The target is an endolysin.

Target sequence: MGNRAKLSAAMLALMAAGASAPTLMDQFLDEKEGNSLTAYRDGSQGIWTICRGATRIDGKPVTQGMKLTKAKCDQVNAIERDKALAWVDRNIHVPLTPPQKVGIASFCPYNIGPGKCFPSTFYQRINAGDRKGACEAIRWWIKDGGKDCRVRSNNCYGQVTRRDQESALTCWGIDQ

Starting binder sequence: MSDEEVKKIFAKALKKGIKDEKERKKLEKIFDIEELKEVLKIFSKYAKKNNIKNSPERIEKAFIKFLELVIKNRQ

Co-folded model of the target and the binder:
């Protein structure tokens, strides 16, 4: 099945401008996580979240009513962005372009987490050089609490969209 | 930047960068003026943040590349 997820005009514009992985990552994560100066609950888990999806600030859990400055969220967001990109640099042993780094960094260390990524078929395939198979495996990650996000009544179709976009970035330019 | 200036930049980028007339006509239908303004703002903001000269020639080249990526992104 062909990938029909459209990258945003903003992502495509930054890619056309030759933007680095950190710049592309900021744009993509803002699109997928939002960026809030005031704590809110995220998803079905009800976990308090702030900035670009942080659940801990300075080692402490985010709590109801927490509010941060823009400067503080920018700092937190940059730290988490750079941690995810550094994870990709250390653990993915094939050459990657900036869009490809962003797709992997968003999917693996940032979203599903290293603990789920290391044993995954995605991780095995990408490091074996099977790029198309790796990008296919990203799209398998479409469950929320055991429920299939492709089913509209499960109210999590945004995860299907995100996986398609992460897959498209991870394999960007390979079908040239 | 005025709506007219944006439209001229877009039209010029289409004609210079996208040789297939059918593709040009498709691209003309996709974007409204506000989307085009946002794309140009992204080029300018990126250039300023990175201390890159944002000449008309650079903007045109980036816009042509953007249109090429839009074509690739449509499957």
């Amino acid at each position: 099945m062909g990938n029909r997820a459209k990258l945003s005009a903003a992502m495509l514009a930054l890619m056309a401008a030759g933007a680095s992985a950190p710049t592309l990552m900021d744009q993509f994560l803002d699109e997928k996580e939002g960026n809030s100066l005031t704590a809110y609950r995220d998803g079905s888990q009800g976990i308090w979240t702030i900035c670009r999806g942080a659940t801990r600030i300075d080692g402490k859990p985010v709590t109801q009513g927490m509010k941060l400055t823009k400067a503080k969220c920018d700092q937190v967001n940059a730290i988490e962005r750079d941690k995810a990109l550094a994870w990709v640099d250390r653990n993915i042993h094939v050459p990657l372009t900036p869009p490809q780094k962003v797709g992997i960094a968003s999917f693996c260390p940032y979203n599903i987490g290293p603990g789920k990524c290391f044993p995954s078929t995605f991780y095995q395939r990408i490091n074996a050089g099977d790029r198309k198979g790796a990008c296919e495996a990203i799209r398998w990650w479409i469950k929320d609490g055991g429920k299939d996000c492709r089913v509209r009544s499960n109210n999590c179709y945004g995860q299907v969209t995100r996986r398609d976009q992460e897959s498209a970035l991870t394999c960007w330019g390979i079908d040239q | 930047m005025s709506d007219e200036e944006v439209k001229k930049i877009f039209a010029k980028a289409l004609k210079k960068g996208i040789k297939d007339e059918k593709e040009r006509k498709k691209l003309e239908k996709i974007f409204d003026i506000e989307e085009l303004k946002e794309v140009l703002k992204i080029f300018s903001k990126y250039a300023k943040k990175n201390n890159i000269k944002n000449s008309p020639e650079r903007i045109e080249k980036a816009f042509i590349k953007f249109l090429e990526l839009v074509i690739k992104n449509r499957q």

All structures and binding effects here come from computation rather than measurement.

## Candidate 1

In which direction do two binder replacements, F to L at position 31 and V to A at position 39, push predicted binding?

Result: Upward. Loop residue 31 has no lasting target contact either way. In helix 3, V39 grazes target A9 and A13, and A39 only A13. Binder E35 and E38 gain packing against target A9 and A10, respectively, so the smaller alanine may let the helix settle closer. Both replacements carry forward.

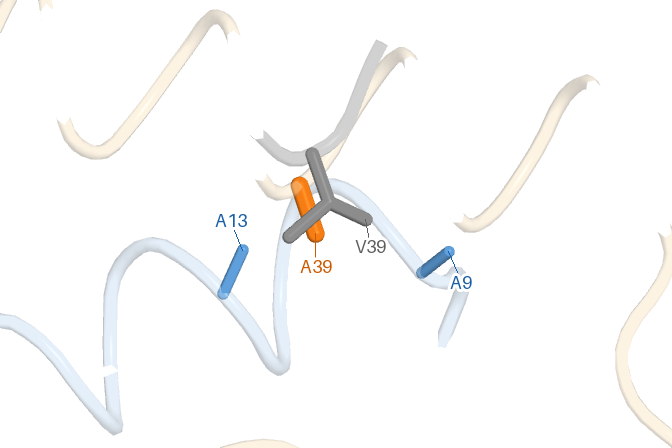
V to A at position 39 near target A9 and A13, with the old side chain gray, the new one orange and target residues blue. Each close-up shows one of several predicted models, with close polar atoms joined by dashes; some don't hold up in repeat predictions, and the text doesn't count them.

## Candidate 2

True or false: F to Y at position 43 with K to Y at position 65 would boost predicted affinity.

Result: False; it drops sharply. Residue 43 shifts from target A13 to A17, while residue 65, in helix 4, still touches target A16. A hydroxyl may be costly among these nonpolar alanines, though either tyrosine could be responsible.

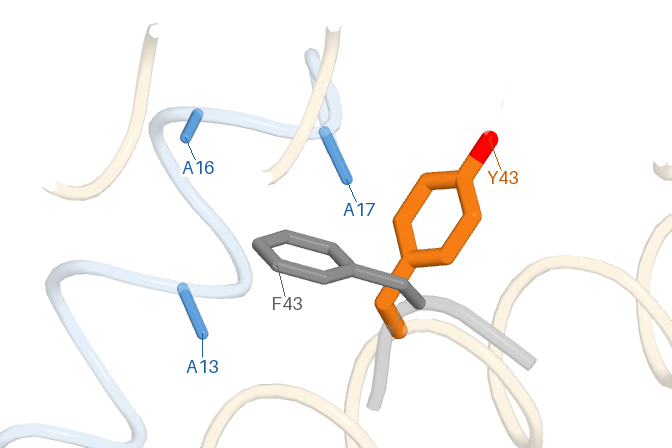
F to Y at position 43, with target A13, A16 and A17.

## Candidate 3

Evaluate I to T at position 42 with F to L at position 43: better binder, worse binder, or equivalent?

Result: Better binder, as modelled. T42 keeps isoleucine's contacts with target A10, A13 and L14, and L43 still meets A13. Binder A62 now reaches target A17, suggesting that smaller side chains allow a snugger fit. This pair joins the best design so far.

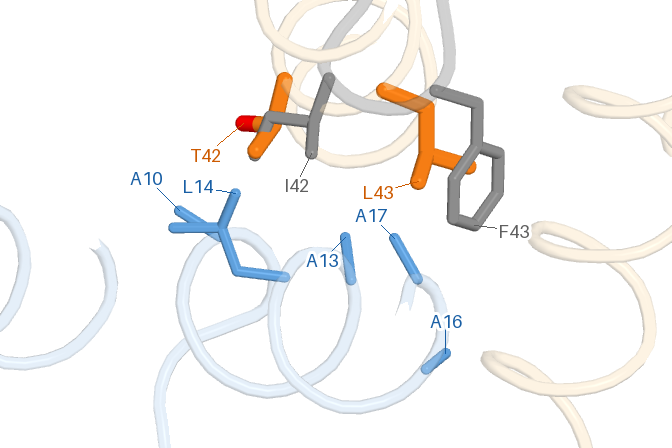
I to T at position 42 and F to L at position 43, with target A10, A13, L14 and A17.

## Candidate 4

With T to A at position 42 and F to V at position 66, would predicted binding be better or worse than in the best design so far?

Result: Much worse. A42 loses target A13. In helix 4, F66 covers target A9, L12 and A13, but valine reaches only A13. Binder E35 also loses a salt bridge to target K6. Shrinking both residues probably leaves the interface underfilled.

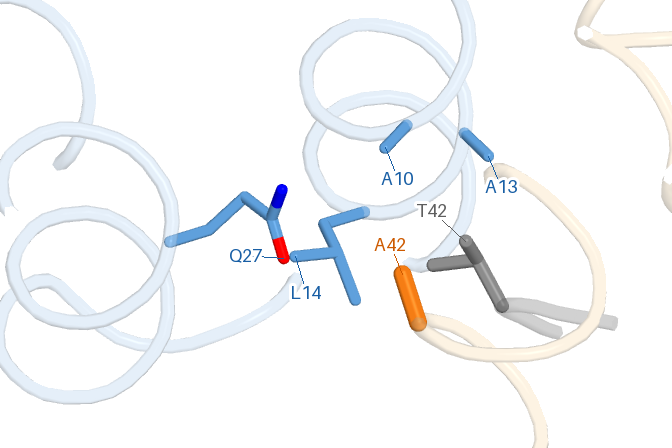
T to A at position 42, with target A10, A13 and L14.

## Candidate 5

Which way do L to H at position 43 and R to Y at position 74 move predicted binding?

Result: Downward. Polar H43 leaves target A13 and only brushes A17. In the binder's tail, Y74 replaces a like-charge encounter with target K6 by a hydrogen bond, but loses arginine's bond to the target L7 backbone. These losses may outweigh the charge relief.

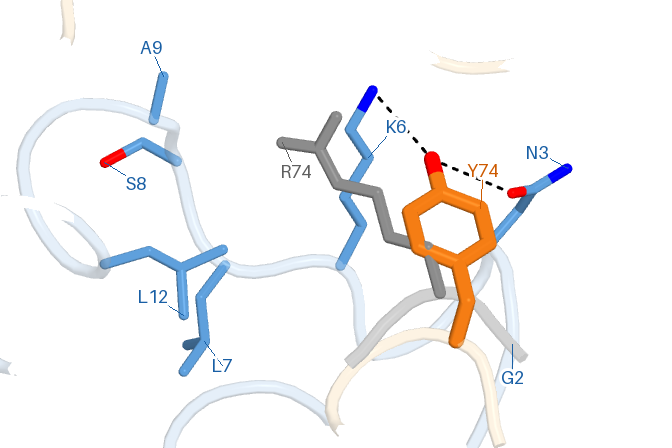
R to Y at position 74, with target K6 and L7.

## Candidate 6

True or false: K to R at position 65 with K to E at position 72 would raise predicted affinity.

Result: False; it stays level. R65 preserves the positive charge and the contact with target A16. In helix 4, E72 gives up lysine's hydrogen bond to target Q176 and merely skims R4 and W172, so that bond seems dispensable.

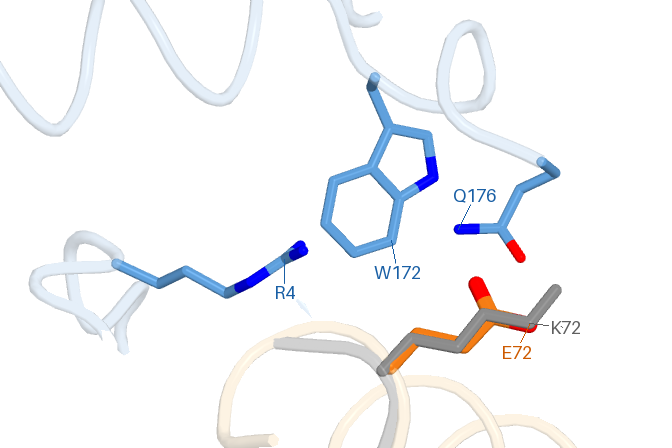
K to E at position 72, with target R4, W172 and Q176.

## Candidate 7

Do L to F at position 43 and F to Y at position 66 make a better, worse or equivalent binder?

Result: A worse binder, by prediction. F43 adds target A16 and A17 to its contacts, and Y66 keeps those of phenylalanine. However, binder A62 leaves target A17, and E35 loses its salt bridge. The added bulk may prop the surfaces apart.

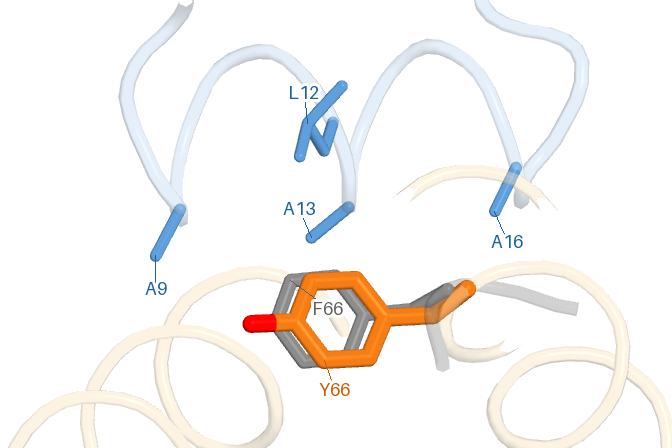
F to Y at position 66, with target A9, L12 and A13.

## Candidate 8

Would L to Q at position 36 with N to F at position 73 bind better or worse than the best design so far?

Result: Neither; the prediction is about the same. Residue 36 stays off the interface. Near the end of helix 4, N73 hydrogen-bonds to the target backbone at A5 and L7 and touches L7, L12 and W172, whereas F73 retains only W172. The contacts do not explain why this costs so little.

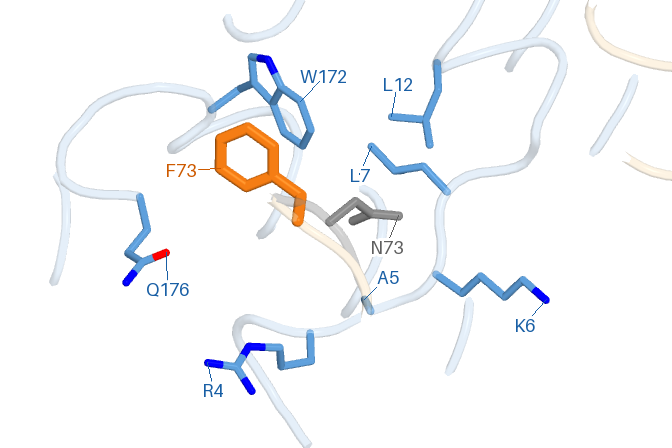
N to F at position 73, with target A5, L7, L12 and W172.

## Candidate 9

Where do K to L at position 65 and R to E at position 74 send predicted binding?

Result: Downward. L65 still rests against target A16. A negative charge might seem suited to target K6, but E74 forms no salt bridge and only grazes M1. Arginine's packing on K6 and bond to the L7 backbone disappear, which may explain the decline.

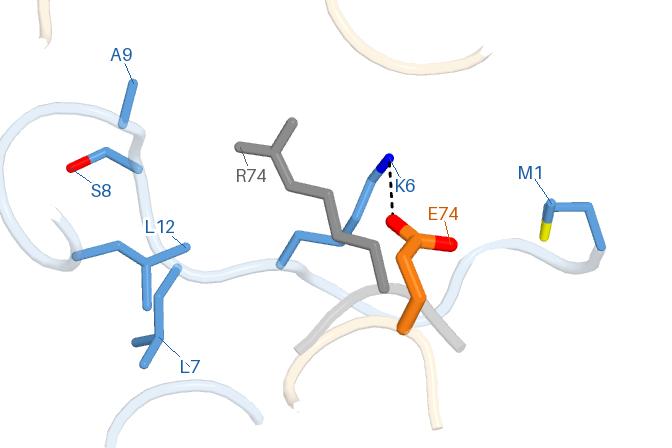
R to E at position 74, with target M1, K6 and L7.

## Candidate 10

True or false: A to E at position 39 with L to M at position 43 would increase predicted affinity.

Result: False; it falls steeply. M43 keeps target A13, while E39 presses against A9 and A13, which cannot offset its charge. Binder E35 loses its salt bridge and E38 its packing, suggesting that glutamate disturbs this end of helix 3.

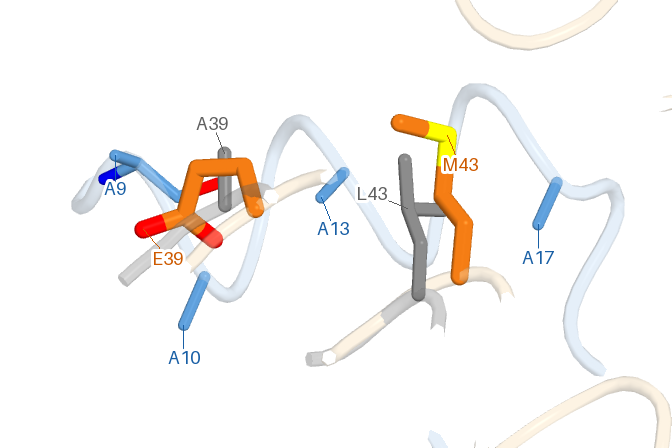
A to E at position 39 and L to M at position 43, with target A9 and A13.

## Candidate 11

How does Y to F at position 46 with F to L at position 66 rate: better, worse or equivalent?

Result: Far worse in the model. In helix 3, F46 keeps tyrosine's contacts with target L14, A17, A19 and T23. L66 loses target A9, making the missing ring at 66 the likelier cause.

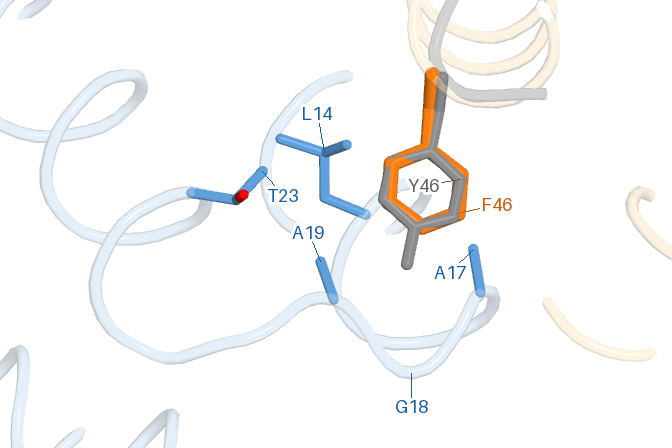
Y to F at position 46, with target L14, A17, A19 and T23.

## Candidate 12

Would L to I at position 43 with Y to F at position 46 outperform or trail the best design so far?

Result: Neither; predicted binding is similar. I43 meets target A13 as leucine does, and F46 again preserves the ring's contacts. The hydroxyl appears unnecessary, which points further toward position 66 as the trouble in candidate 11.

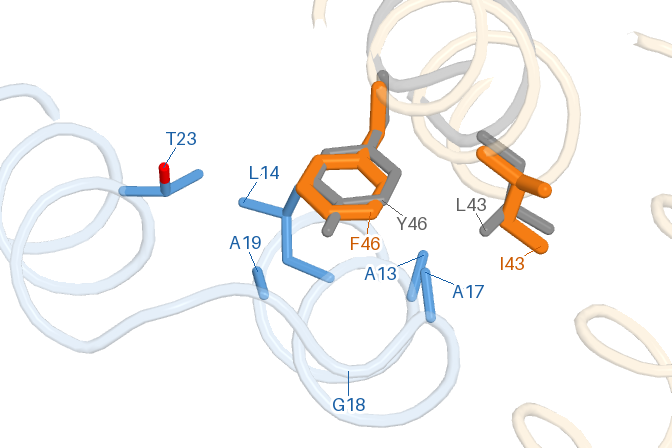
L to I at position 43 and Y to F at position 46, with target A13, L14, A17 and T23.

## Candidate 13

In which direction do A to T at position 39 and K to Y at position 72 shift predicted binding?

Result: Nowhere; it stays put. T39, like alanine, sits lightly against target A9 and A13. Y72 spreads over target loop residues, including W172 and Q176, and hydrogen-bonds to R4, G173 and D175. Lost packing by binder E38 and A62 may cancel this, or these loop contacts may be worth little.

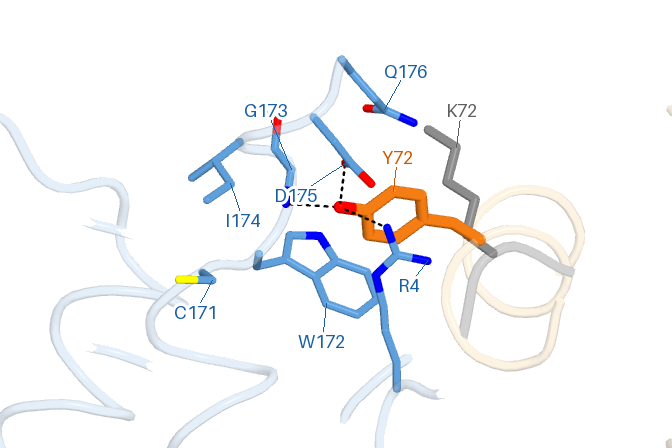
K to Y at position 72, with target R4, W172, G173, D175 and Q176.

## Candidate 14

True or false: E to R at position 35 with A to L at position 39 would strengthen predicted binding.

Result: False; it weakens greatly. In helix 3, R35 cannot keep glutamate's salt bridge to the positive target K6 and makes no lasting contact. L39 presses on target A13, while binder E38 and A62 lose their packing. Both charge reversal and crowding could contribute.

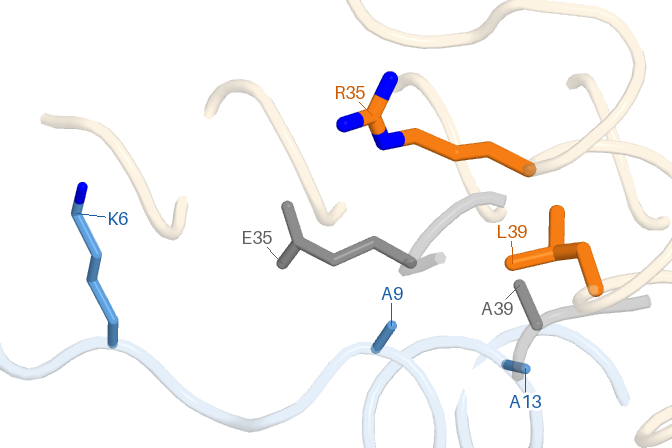
E to R at position 35 and A to L at position 39, with target K6, A9 and A13.

## Candidate 15

Judge V to A at position 70 with K to E at position 72: better, worse or equivalent?

Result: Equivalent, as computed. Residue 70, in helix 4, only brushes target L12 in either form. E72 trades target Q176 for W172, again suggesting that position 72 is permissive.

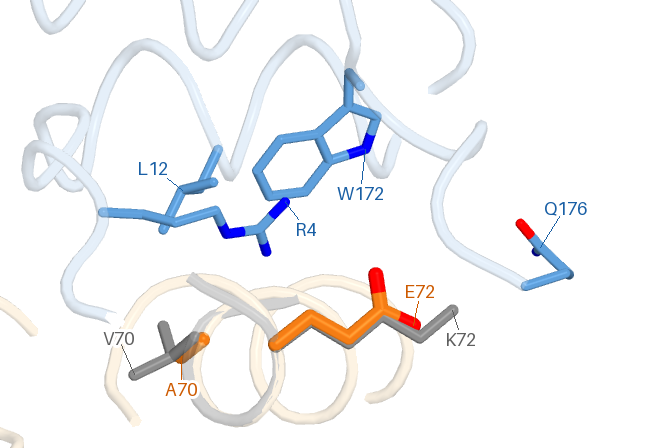
V to A at position 70 and K to E at position 72, with target L12, W172 and Q176.

## What this target wants

The best design overall is candidate 3, carrying L31, A39, T42 and L43. It is predicted to bind far better than the start, with a confidently modelled interface.

Final binder sequence: MSDEEVKKIFAKALKKGIKDEKERKKLEKILDIEELKEALKTLSKYAKKNNIKNSPERIEKAFIKFLELVIKNRQ

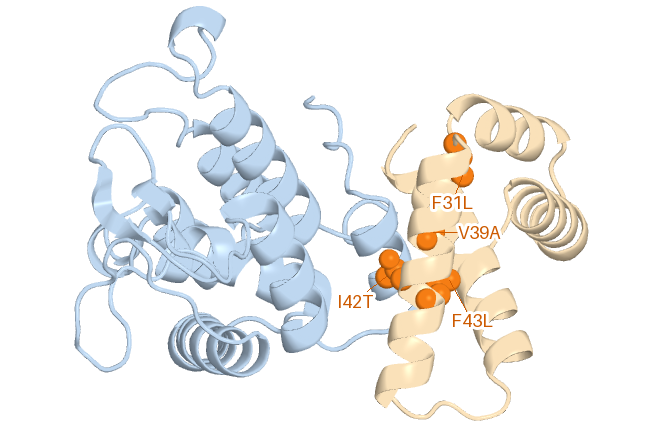
The whole final complex, with the target pale blue, the binder pale orange and side chains that differ from the start as orange spheres.

The predictions favor close, mostly nonpolar packing against the target's alanine-rich helix from A9 to A17. Binder T42, L43, Y46 and F66 form the core, supported by E38, A62, K65 and L69. Paired replacements leave individual roles uncertain, but the pattern favors a small residue at 39, threonine at 42, leucine or isoleucine at 43, an aromatic ring at 46 and phenylalanine at 66.

At the edge, the predictions favor binder E35 paired with target K6, and R74 reaching the target L7 backbone. Positions 36, 70, 72 and 73 tolerate the replacements tried. Avoid bulk or charge at 39, rings at 43, shrinking 66, and charge reversal at 35 or 74.